A helical minibinder for a methyl-accepting chemotaxis protein

A lone arginine marks one end of the binding site, a long and mostly uncharged helical surface on a methyl-accepting chemotaxis protein from Gammaproteobacteria. A two-helix binder of 68 residues lies along it. All structures and binding outcomes here are computed, with no affinity measurements behind them.

Target: MVTDQVHRERAVSEAAGLAHDTSIRTNTSAEQGREVIQGTVTTLSALSTLMEEAAHGIEALDAQSQEIGAIVKTIGGIADQTNLLALNAAIEAARAGDQGRGFAVVADEVRQLAFRTTQATAEIVEVVKKNQLLASSAVSMIYKSRQQAGAALGLASDADEVIKDIQQGANGVVAAVEQFSGQATH

Starting binder: GLEELLEGYKKVKEELKEALDEAIKELEKMDNPEFKRYAREFRKLGKKNNENFEKLIEIIKEMIKLHS

The two are predicted to dock like this:
């Protein structure tokens, strides 16, 4: 009779001790989790800001590259006009016969230089186009990364709420066990 | 609950790492010192974030164990 009651009281006390210890460890893990969540939010926010800065920097350079491309196209048009004028001058020099030989050599040299300028400007336009494709690809990948960082921030908010609820539950168990222990010491 | 958070962070850790590595590669292709600086900063922050995700995953696993 007395031995049975002593065994029940010891079993209850041991169960309360285990619940208290488990709840203390739960609260410690919850605090650690919330600290890591805070660090995660800080790092993800810094990444998001840097991604926005990088995307804007690329877009600004792309706009400048497009402006350069327009200038180069104008130069190519001037070279085309120069080529045509030099061709016409070479024709007139040829029609002048021996009197136009020196002029014909210069006119043909100008025509060839204009043609080489047209080819060089075409190559620059292709480089500008390639750079625009690279810029577009990089901006796309940066915004994809920012989308994933946003998803991670959403999960961090959800995690903080779940951990806060678990912490409140653990604190409630600790308080109940401490009140039980106070009653038992009467 | 915690099991959904664990799977969510595992998935986001891999997806963010993959997307960020691709963005870094694109920035490095541009042969521009400013964009190479951004690539270095992305790499630094990405490594720190990956470490934070690993710590958080381990803490969530421990909390699941305590409540199983």
């Amino acid at each position: 009779m007395v031995t049975d009651q002593v065994h029940r009281e010891r079993a209850v006390s041991e169960a309360a001790g285990l619940a208290h210890d488990t709840s203390i460890r739960t609260n410690t893990s919850a605090e650690q989790g919330r600290e890591v969540i805070q660090g995660t939010v800080t790092t993800l926010s810094a990444l998001s800001t840097l991604m926005e800065e990088a995307a804007h920097g690329i877009e600004a350079l792309d706009a400048q590259s497009q402006e350069i491309g327009a200038i180069v196209k104008t130069i190519g048009g001037i070279a085309d006009q120069t080529n045509l004028l030099a061709l016409n001058a070479a024709i007139e020099a040829a029609r002048a016969g021996d009197q136009g030989r020196g002029f014909a050599v210069v006119a043909d040299e100008v025509r060839q230089l204009a043609f080489r300028t047209t080819q060089a400007t075409a190559e620059i336009v292709e480089v500008v186009k390639k750079n625009q494709l690279l810029a577009s690809s990089a901006v796309s990948m940066i915004y994809k990364s920012r989308q994933q960082a946003g998803a991670a921030l959403g999960l961090a908010s959800d995690a903080d709420e779940v951990i806060k609820d678990i912490q409140q539950g653990a604190n409630g168990v600790v308080a109940a066990v401490e009140q039980f222990s106070g009653q038992a010491t009467h | 609950g915690l099991e959904e958070l664990l799977e969510g962070y595992k998935k986001v850790k891999e997806e963010l790492k993959e997307a960020l590595d691709e963005a870094i590669k694109e920035l490095e292709k541009m042969d521009n010192p400013e964009f190479k600086r951004y690539a270095r900063e992305f790499r630094k922050l990405g490594k720190k974030n990956n470490e934070n995700f690993e710590k958080l995953i381990e803490i969530i696993k421990e909390m699941i164990k305590l409540h199983s």

Each variant is compared with the template, the best design so far, which stays in place unless a variant beats it. Substituted residues always belong to the binder, and the residues they touch belong to the target.

1. Problem: What follows from L to F at position 2, where the leucine rests on I166? Solution: The substitution is predicted to impair binding. F2 still meets I166, but binder L5 loses V162 and binder M63 loses S29, suggesting that the ring nudges its neighbors away.

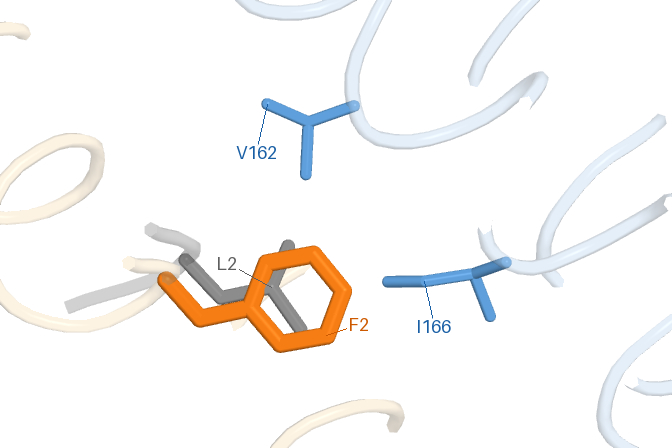
L to F at position 2 near V162 and I166, with the old side chain gray, the new one orange and target residues blue. Throughout, dashed lines are the polar contacts of just the one model drawn; some don't hold up in repeat predictions, and the text doesn't count them.

2. Problem: E26 hydrogen-bonds to S137 and touches A138 and M141, while Y38 covers L50, E53 and A54. What about E to A at position 26 with Y to K at position 38? Solution: The pair is predicted to be very harmful, and no reliable pose emerges. Losing either the hydrogen-bonding group or the ring could be responsible.

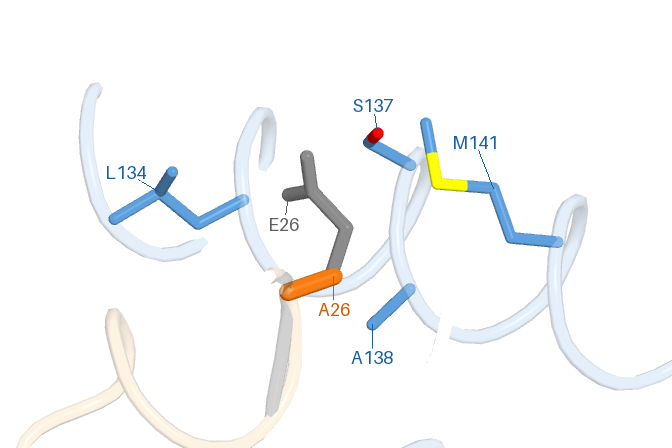
E to A at position 26, with target L134, S137, A138 and M141.

3. Problem: M63 lies against S29, A30, I163 and I166. How does M to Y at position 63 fare? Solution: It is predicted to impair binding severely, leaving the placement uncertain. A rigid ring may not fit where flexible methionine reaches between target helices.

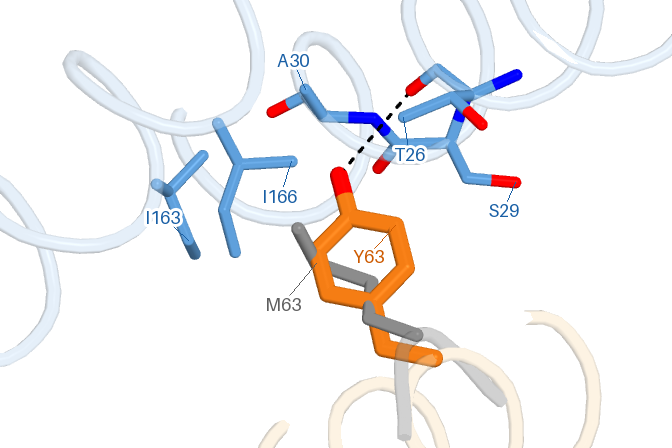
M to Y at position 63, with target S29, A30, I163 and I166.

4. Problem: What does N to Y at position 32 do, in the binder's loop, where asparagine only grazes L61? Solution: It is predicted to be very harmful, with no dependable pose. So light a contact does not explain this; perhaps asparagine supports the turn.

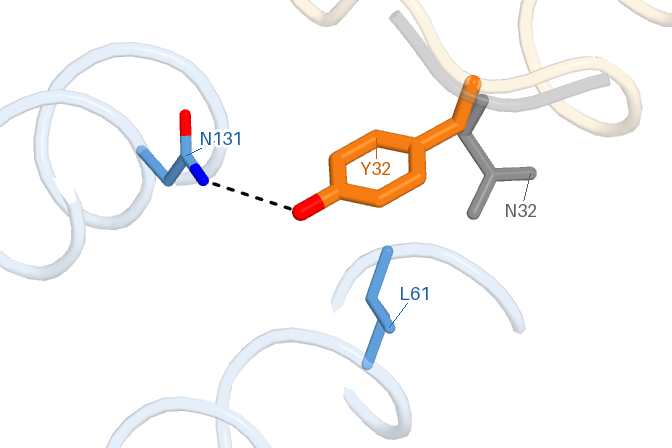
N to Y at position 32, with target L61 and N131.

5. Problem: L20 touches L47 and makes a backbone hydrogen bond to S145, and E26 bonds to S137. What comes of L to A at position 20 with E to D at position 26? Solution: Together they are predicted to impair binding greatly, and the complex cannot be modelled with confidence. Both shorten a side chain, so either may fall short of its partners.

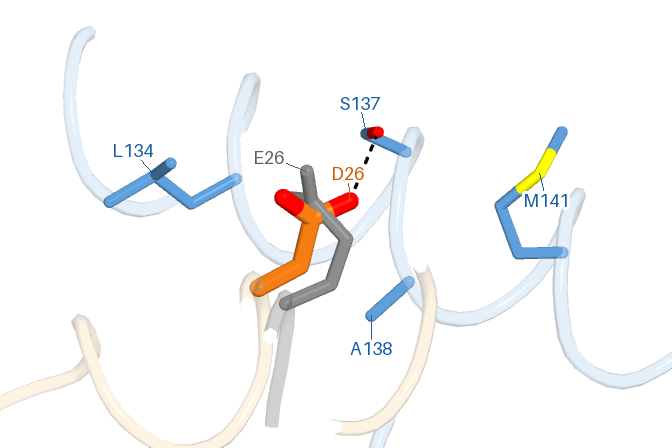
E to D at position 26, with target S137, A138 and M141.

6. Problem: L2 meets I166, and L16 meets Q148 and A149. What about L to V at position 2 with L to K at position 16? Solution: This variant is predicted to be very harmful and yields no trustworthy pose. Burying a lysine charge is a plausible cause, though the shorter valine may contribute.

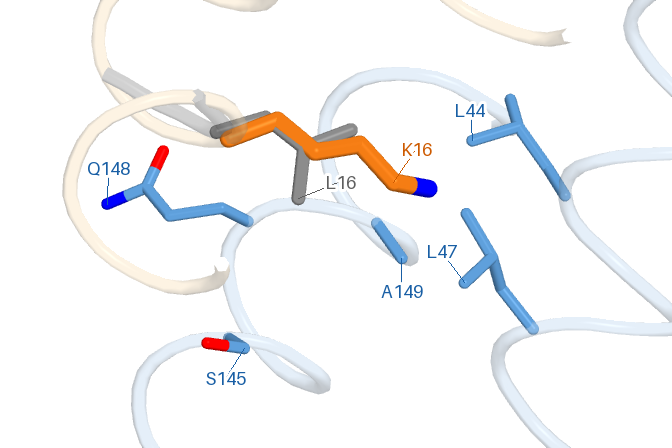
L to K at position 16, laid onto the template's pose, with target L44, L47, Q148 and A149.

7. Problem: V12 touches A152 and L155, and F35 touches G57, I58 and L61. How do V to I at position 12 and F to M at position 35 perform? Solution: They are predicted to improve binding greatly, giving a new template. I12 touches Q148 and A152, and M35 keeps the ring's partners, although binder E62 loses its salt bridge to target R25. Isoleucine's extra carbon or methionine's flexibility may give a closer fit, but neither is tested alone.

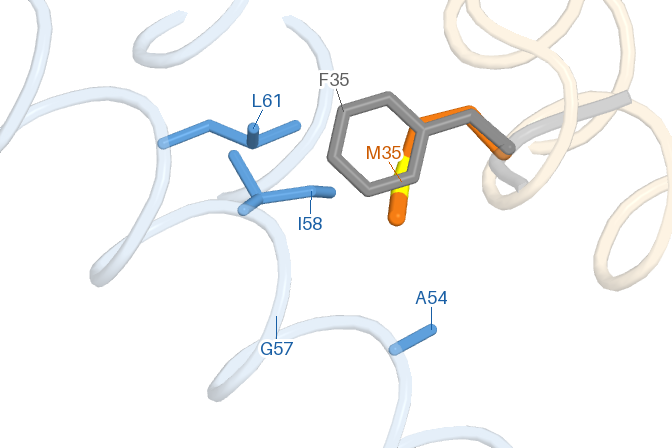
F to M at position 35, with target G57, I58 and L61.

8. Problem: What is the effect of I to S at position 59, where isoleucine covers S29, Q32 and G33? Solution: It is predicted to be very harmful, despite added contacts from binder Y9 and F42. S59 only brushes S29 and G33, probably leaving a gap over these small residues.

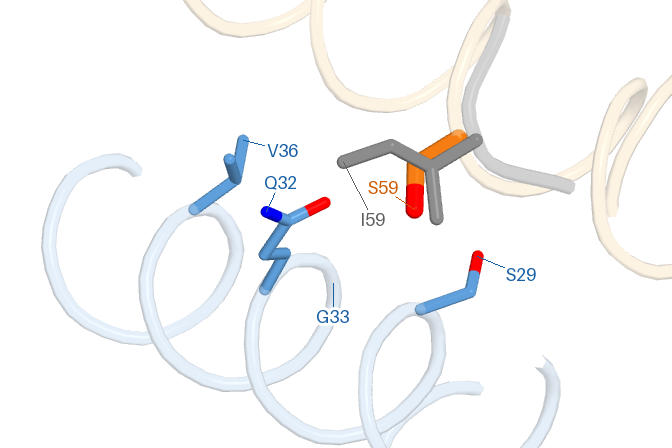
I to S at position 59, with target S29, Q32, G33 and V36.

9. Problem: G8 skims L155, and K48 skims T43. What follows from G to T at position 8 with K to R at position 48? Solution: The combination is predicted to impair binding severely. Neither new residue holds a steady contact, and the pose shifts. Binder L5 loses D158, and binder Y9 loses hydrogen bonds to the backbone of L155 and A156. Threonine might crowd the space glycine left open, but arginine's share is unknown.

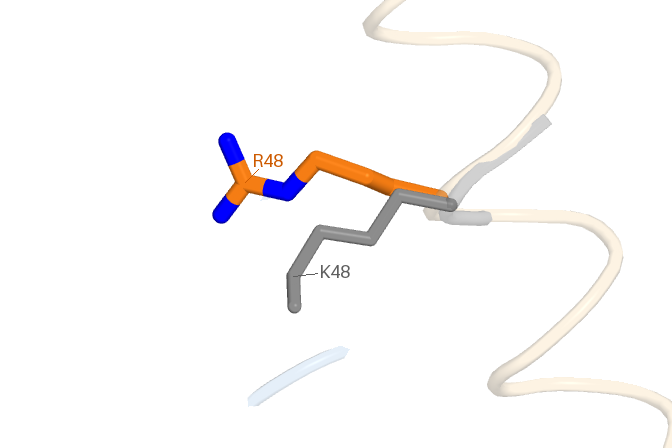
K to R at position 48, with the old binder laid onto the new pose and no target residue near enough to draw.

10. Problem: K48 lightly touches T43, while L66 rests on T22, R25 and T26. What about K to H at position 48 with L to V at position 66? Solution: These are predicted to be very harmful. H48 has no lasting contact and V66 scarcely reaches leucine's partners, so lost reach at either position may be the cause.

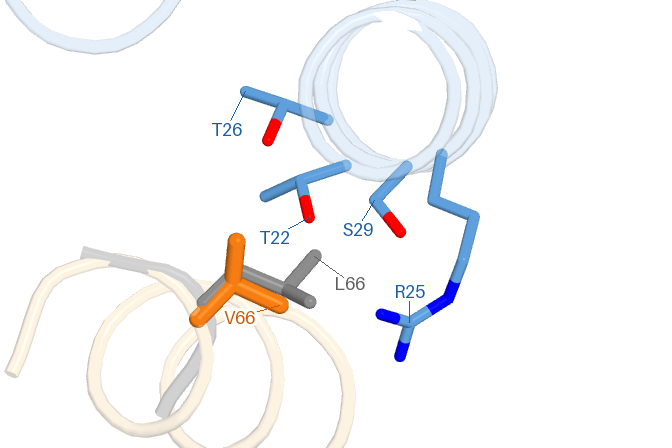
L to V at position 66, with target T22, R25 and T26.

11. Problem: How does L to R at position 20 fare, where leucine meets L47 and its backbone bonds to S145? Solution: It is predicted to impair binding greatly. R20 merely grazes S145, and binder A19 also loses its backbone bond to that serine. A long, charged side chain seems ill suited to this nonpolar spot.

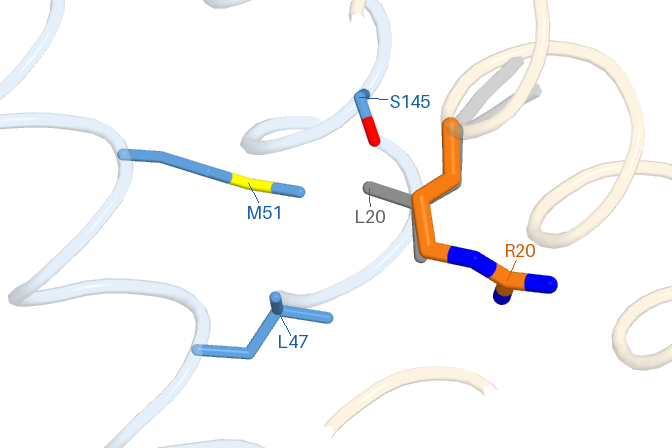
L to R at position 20, with target L47, M51 and S145.

12. Problem: What happens with Y to W at position 38, over L50, E53 and A54? Solution: It is predicted to be very harmful. W38 keeps the same partners, while binder L27 loses I142. The larger ring may disturb nearby packing, though the contacts hardly explain so large an effect.

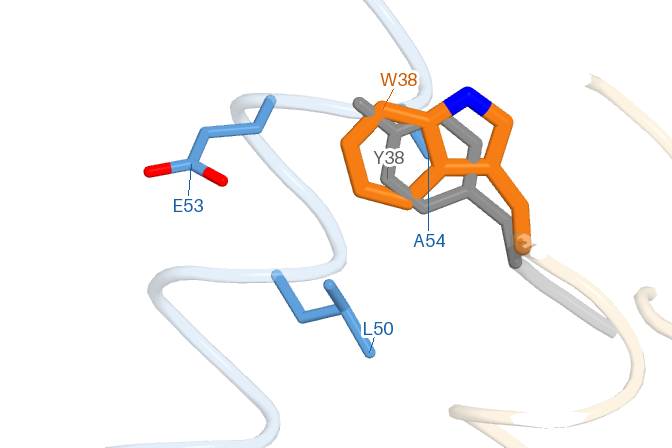
Y to W at position 38, with target L50, E53 and A54.

13. Problem: N49 touches T43 and L44. What does N to Q at position 49 bring? Solution: It is predicted to impair binding. Q49 adds T40, but binder L5, L16 and F42 lose D158, A149 and I142, respectively. The longer amide may prop the surfaces apart.

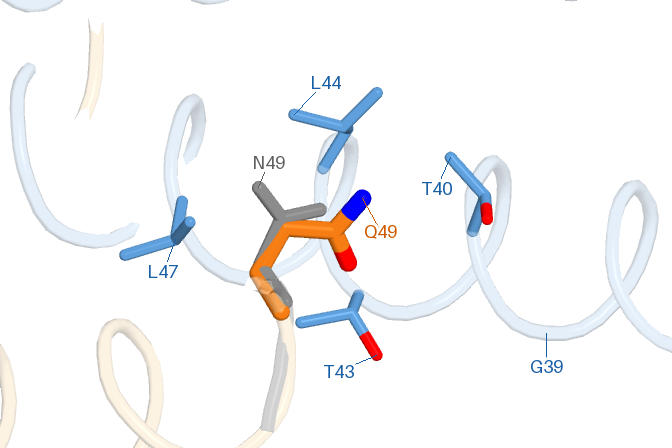
N to Q at position 49, with target T40, T43 and L44.

14. Problem: L56 sits on G33, V36 and I37. What comes of L to F at position 56? Solution: It is predicted to be helpful, and the variant becomes the template. F56 keeps those partners and adds A159 and I163, while binder I12 gains L155. The ring probably fills room beside the glycine and bridges two target helices, outweighing the loss of binder Y9's hydrogen bonds and binder L5's contact with D158.

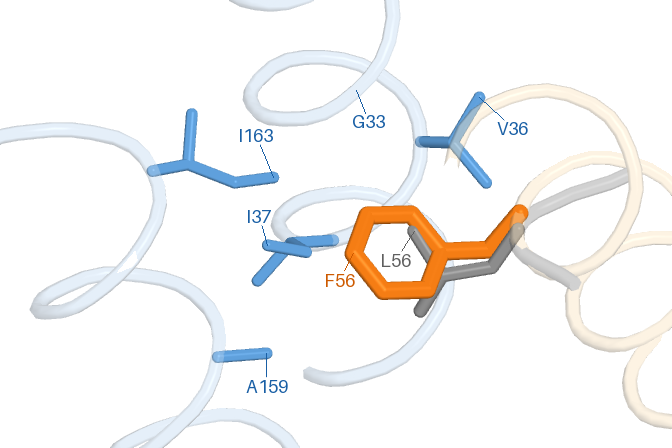
L to F at position 56, with target G33, V36, I37, A159 and I163.

15. Problem: L5 touches A159 and V162, and L45 touches A46 and L47. What about L to F at position 5 with L to V at position 45? Solution: The pair is predicted to impair binding severely. F5 adds L155 and D158, and V45 trades A46 for T43 and L50. However, binder Y9, F56 and L66 each lose a partner, suggesting a poorer overall fit.

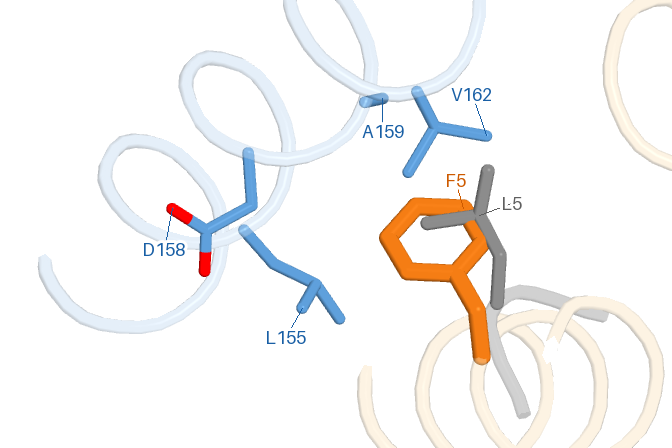
L to F at position 5, with target L155, D158, A159 and V162.

16. Problem: M30 contacts I58 and A135, and L66 contacts T22, R25 and T26. How do M to Q at position 30 and L to I at position 66 perform? Solution: They are predicted to be very harmful. Q30 exchanges its packing for a hydrogen bond to the L134 backbone, I66 keeps only R25, and binder F42 loses I142. One new bond apparently cannot repay the lost packing.

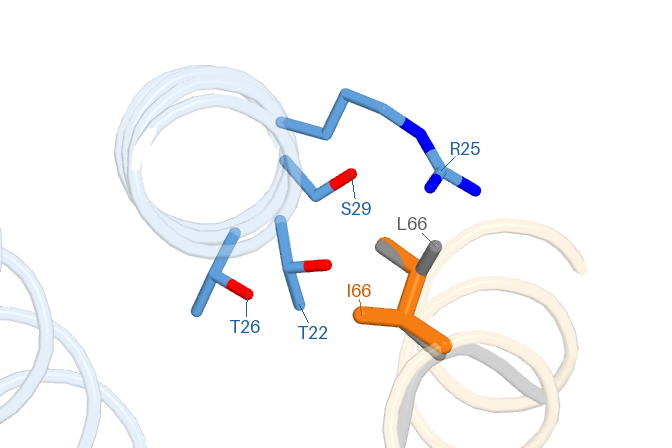
L to I at position 66, with target T22, R25 and T26.

17. Problem: L16 touches Q148 and A149, while N52 touches T40 and hydrogen-bonds to the G39 backbone. What follows from L to V at position 16 with N to L at position 52? Solution: This variant is predicted to impair binding. V16 retains only Q148, L52 rests on V36 and G39 without the bond, and binder L66 loses T22 and T26. Any of these losses could matter.

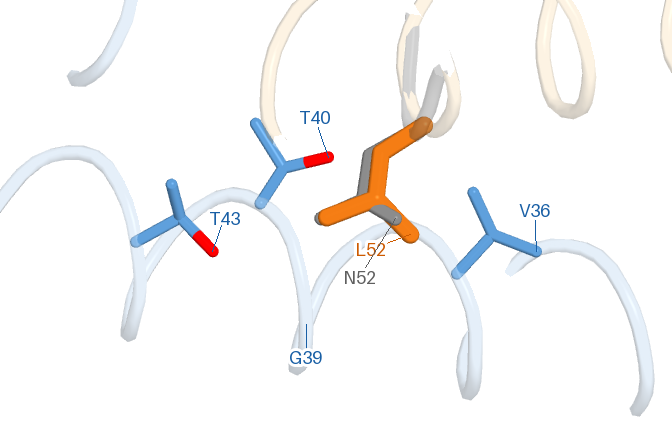
N to L at position 52, with target V36, G39 and T40.

18. Problem: E22 touches M141 and forms a salt bridge with K144, and L27 meets I58 and I142. What about E to I at position 22 with L to F at position 27? Solution: The substitutions are predicted to be very harmful, and no credible pose remains. Removing the charge or crowding the two target isoleucines could each explain it.

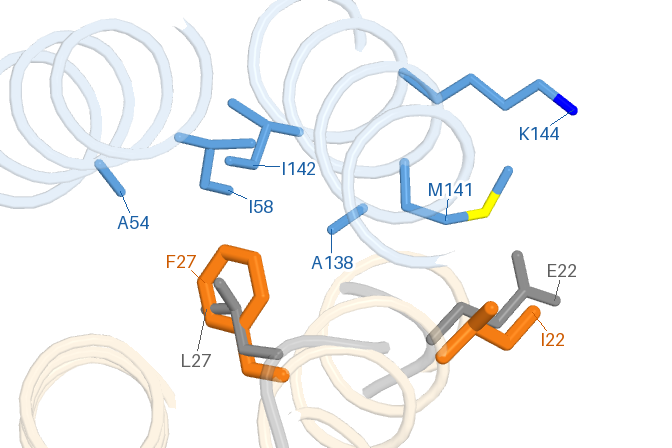
L to F at position 27 and E to I at position 22, with target I58, M141, I142 and K144.

The best design is variant 14, which carries I12, M35 and F56 and is predicted to bind far better than the starting binder.

Final binder: GLEELLEGYKKIKEELKEALDEAIKELEKMDNPEMKRYAREFRKLGKKNNENFEKFIEIIKEMIKLHS

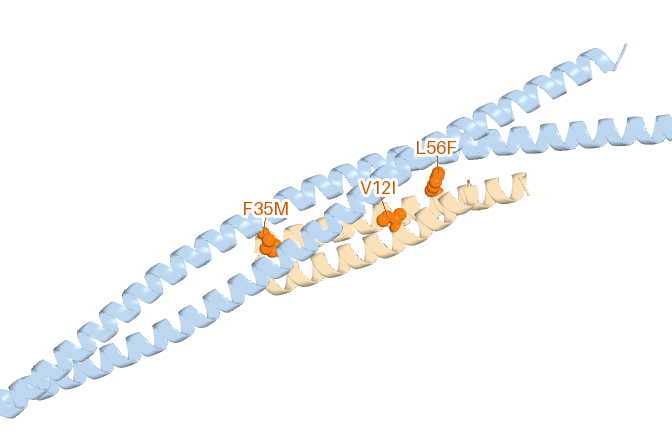
The final complex, with the target pale blue, the binder pale orange and the substituted side chains as orange spheres.

For this target, the predictions favor closely fitted nonpolar side chains along both binder helices. They favor phenylalanine at 56, spanning target G33, I37, A159 and I163, and isoleucine at 12 together with methionine at 35. Single substitutions support keeping leucine at 2 and 20, tyrosine at 38, isoleucine at 59, methionine at 63, and asparagine at 32 and 49. Paired substitutions suggest, less firmly, keeping L16, L27, M30 and L66.

Binder F42, never varied, covers the target's nonpolar patch of L47, L50, M51, A54 and I142. In the final model, polar links join binder E22 to target K144, E26 to S137, N52 to the G39 backbone and E62 to R25, and the binder backbone at 19 and 20 bonds to S145.

The predictions discourage charge at 20, a small polar residue at 59, and larger rings at 2, 32, 38 or 63. Extra bulk appears useful only where the target leaves room for it.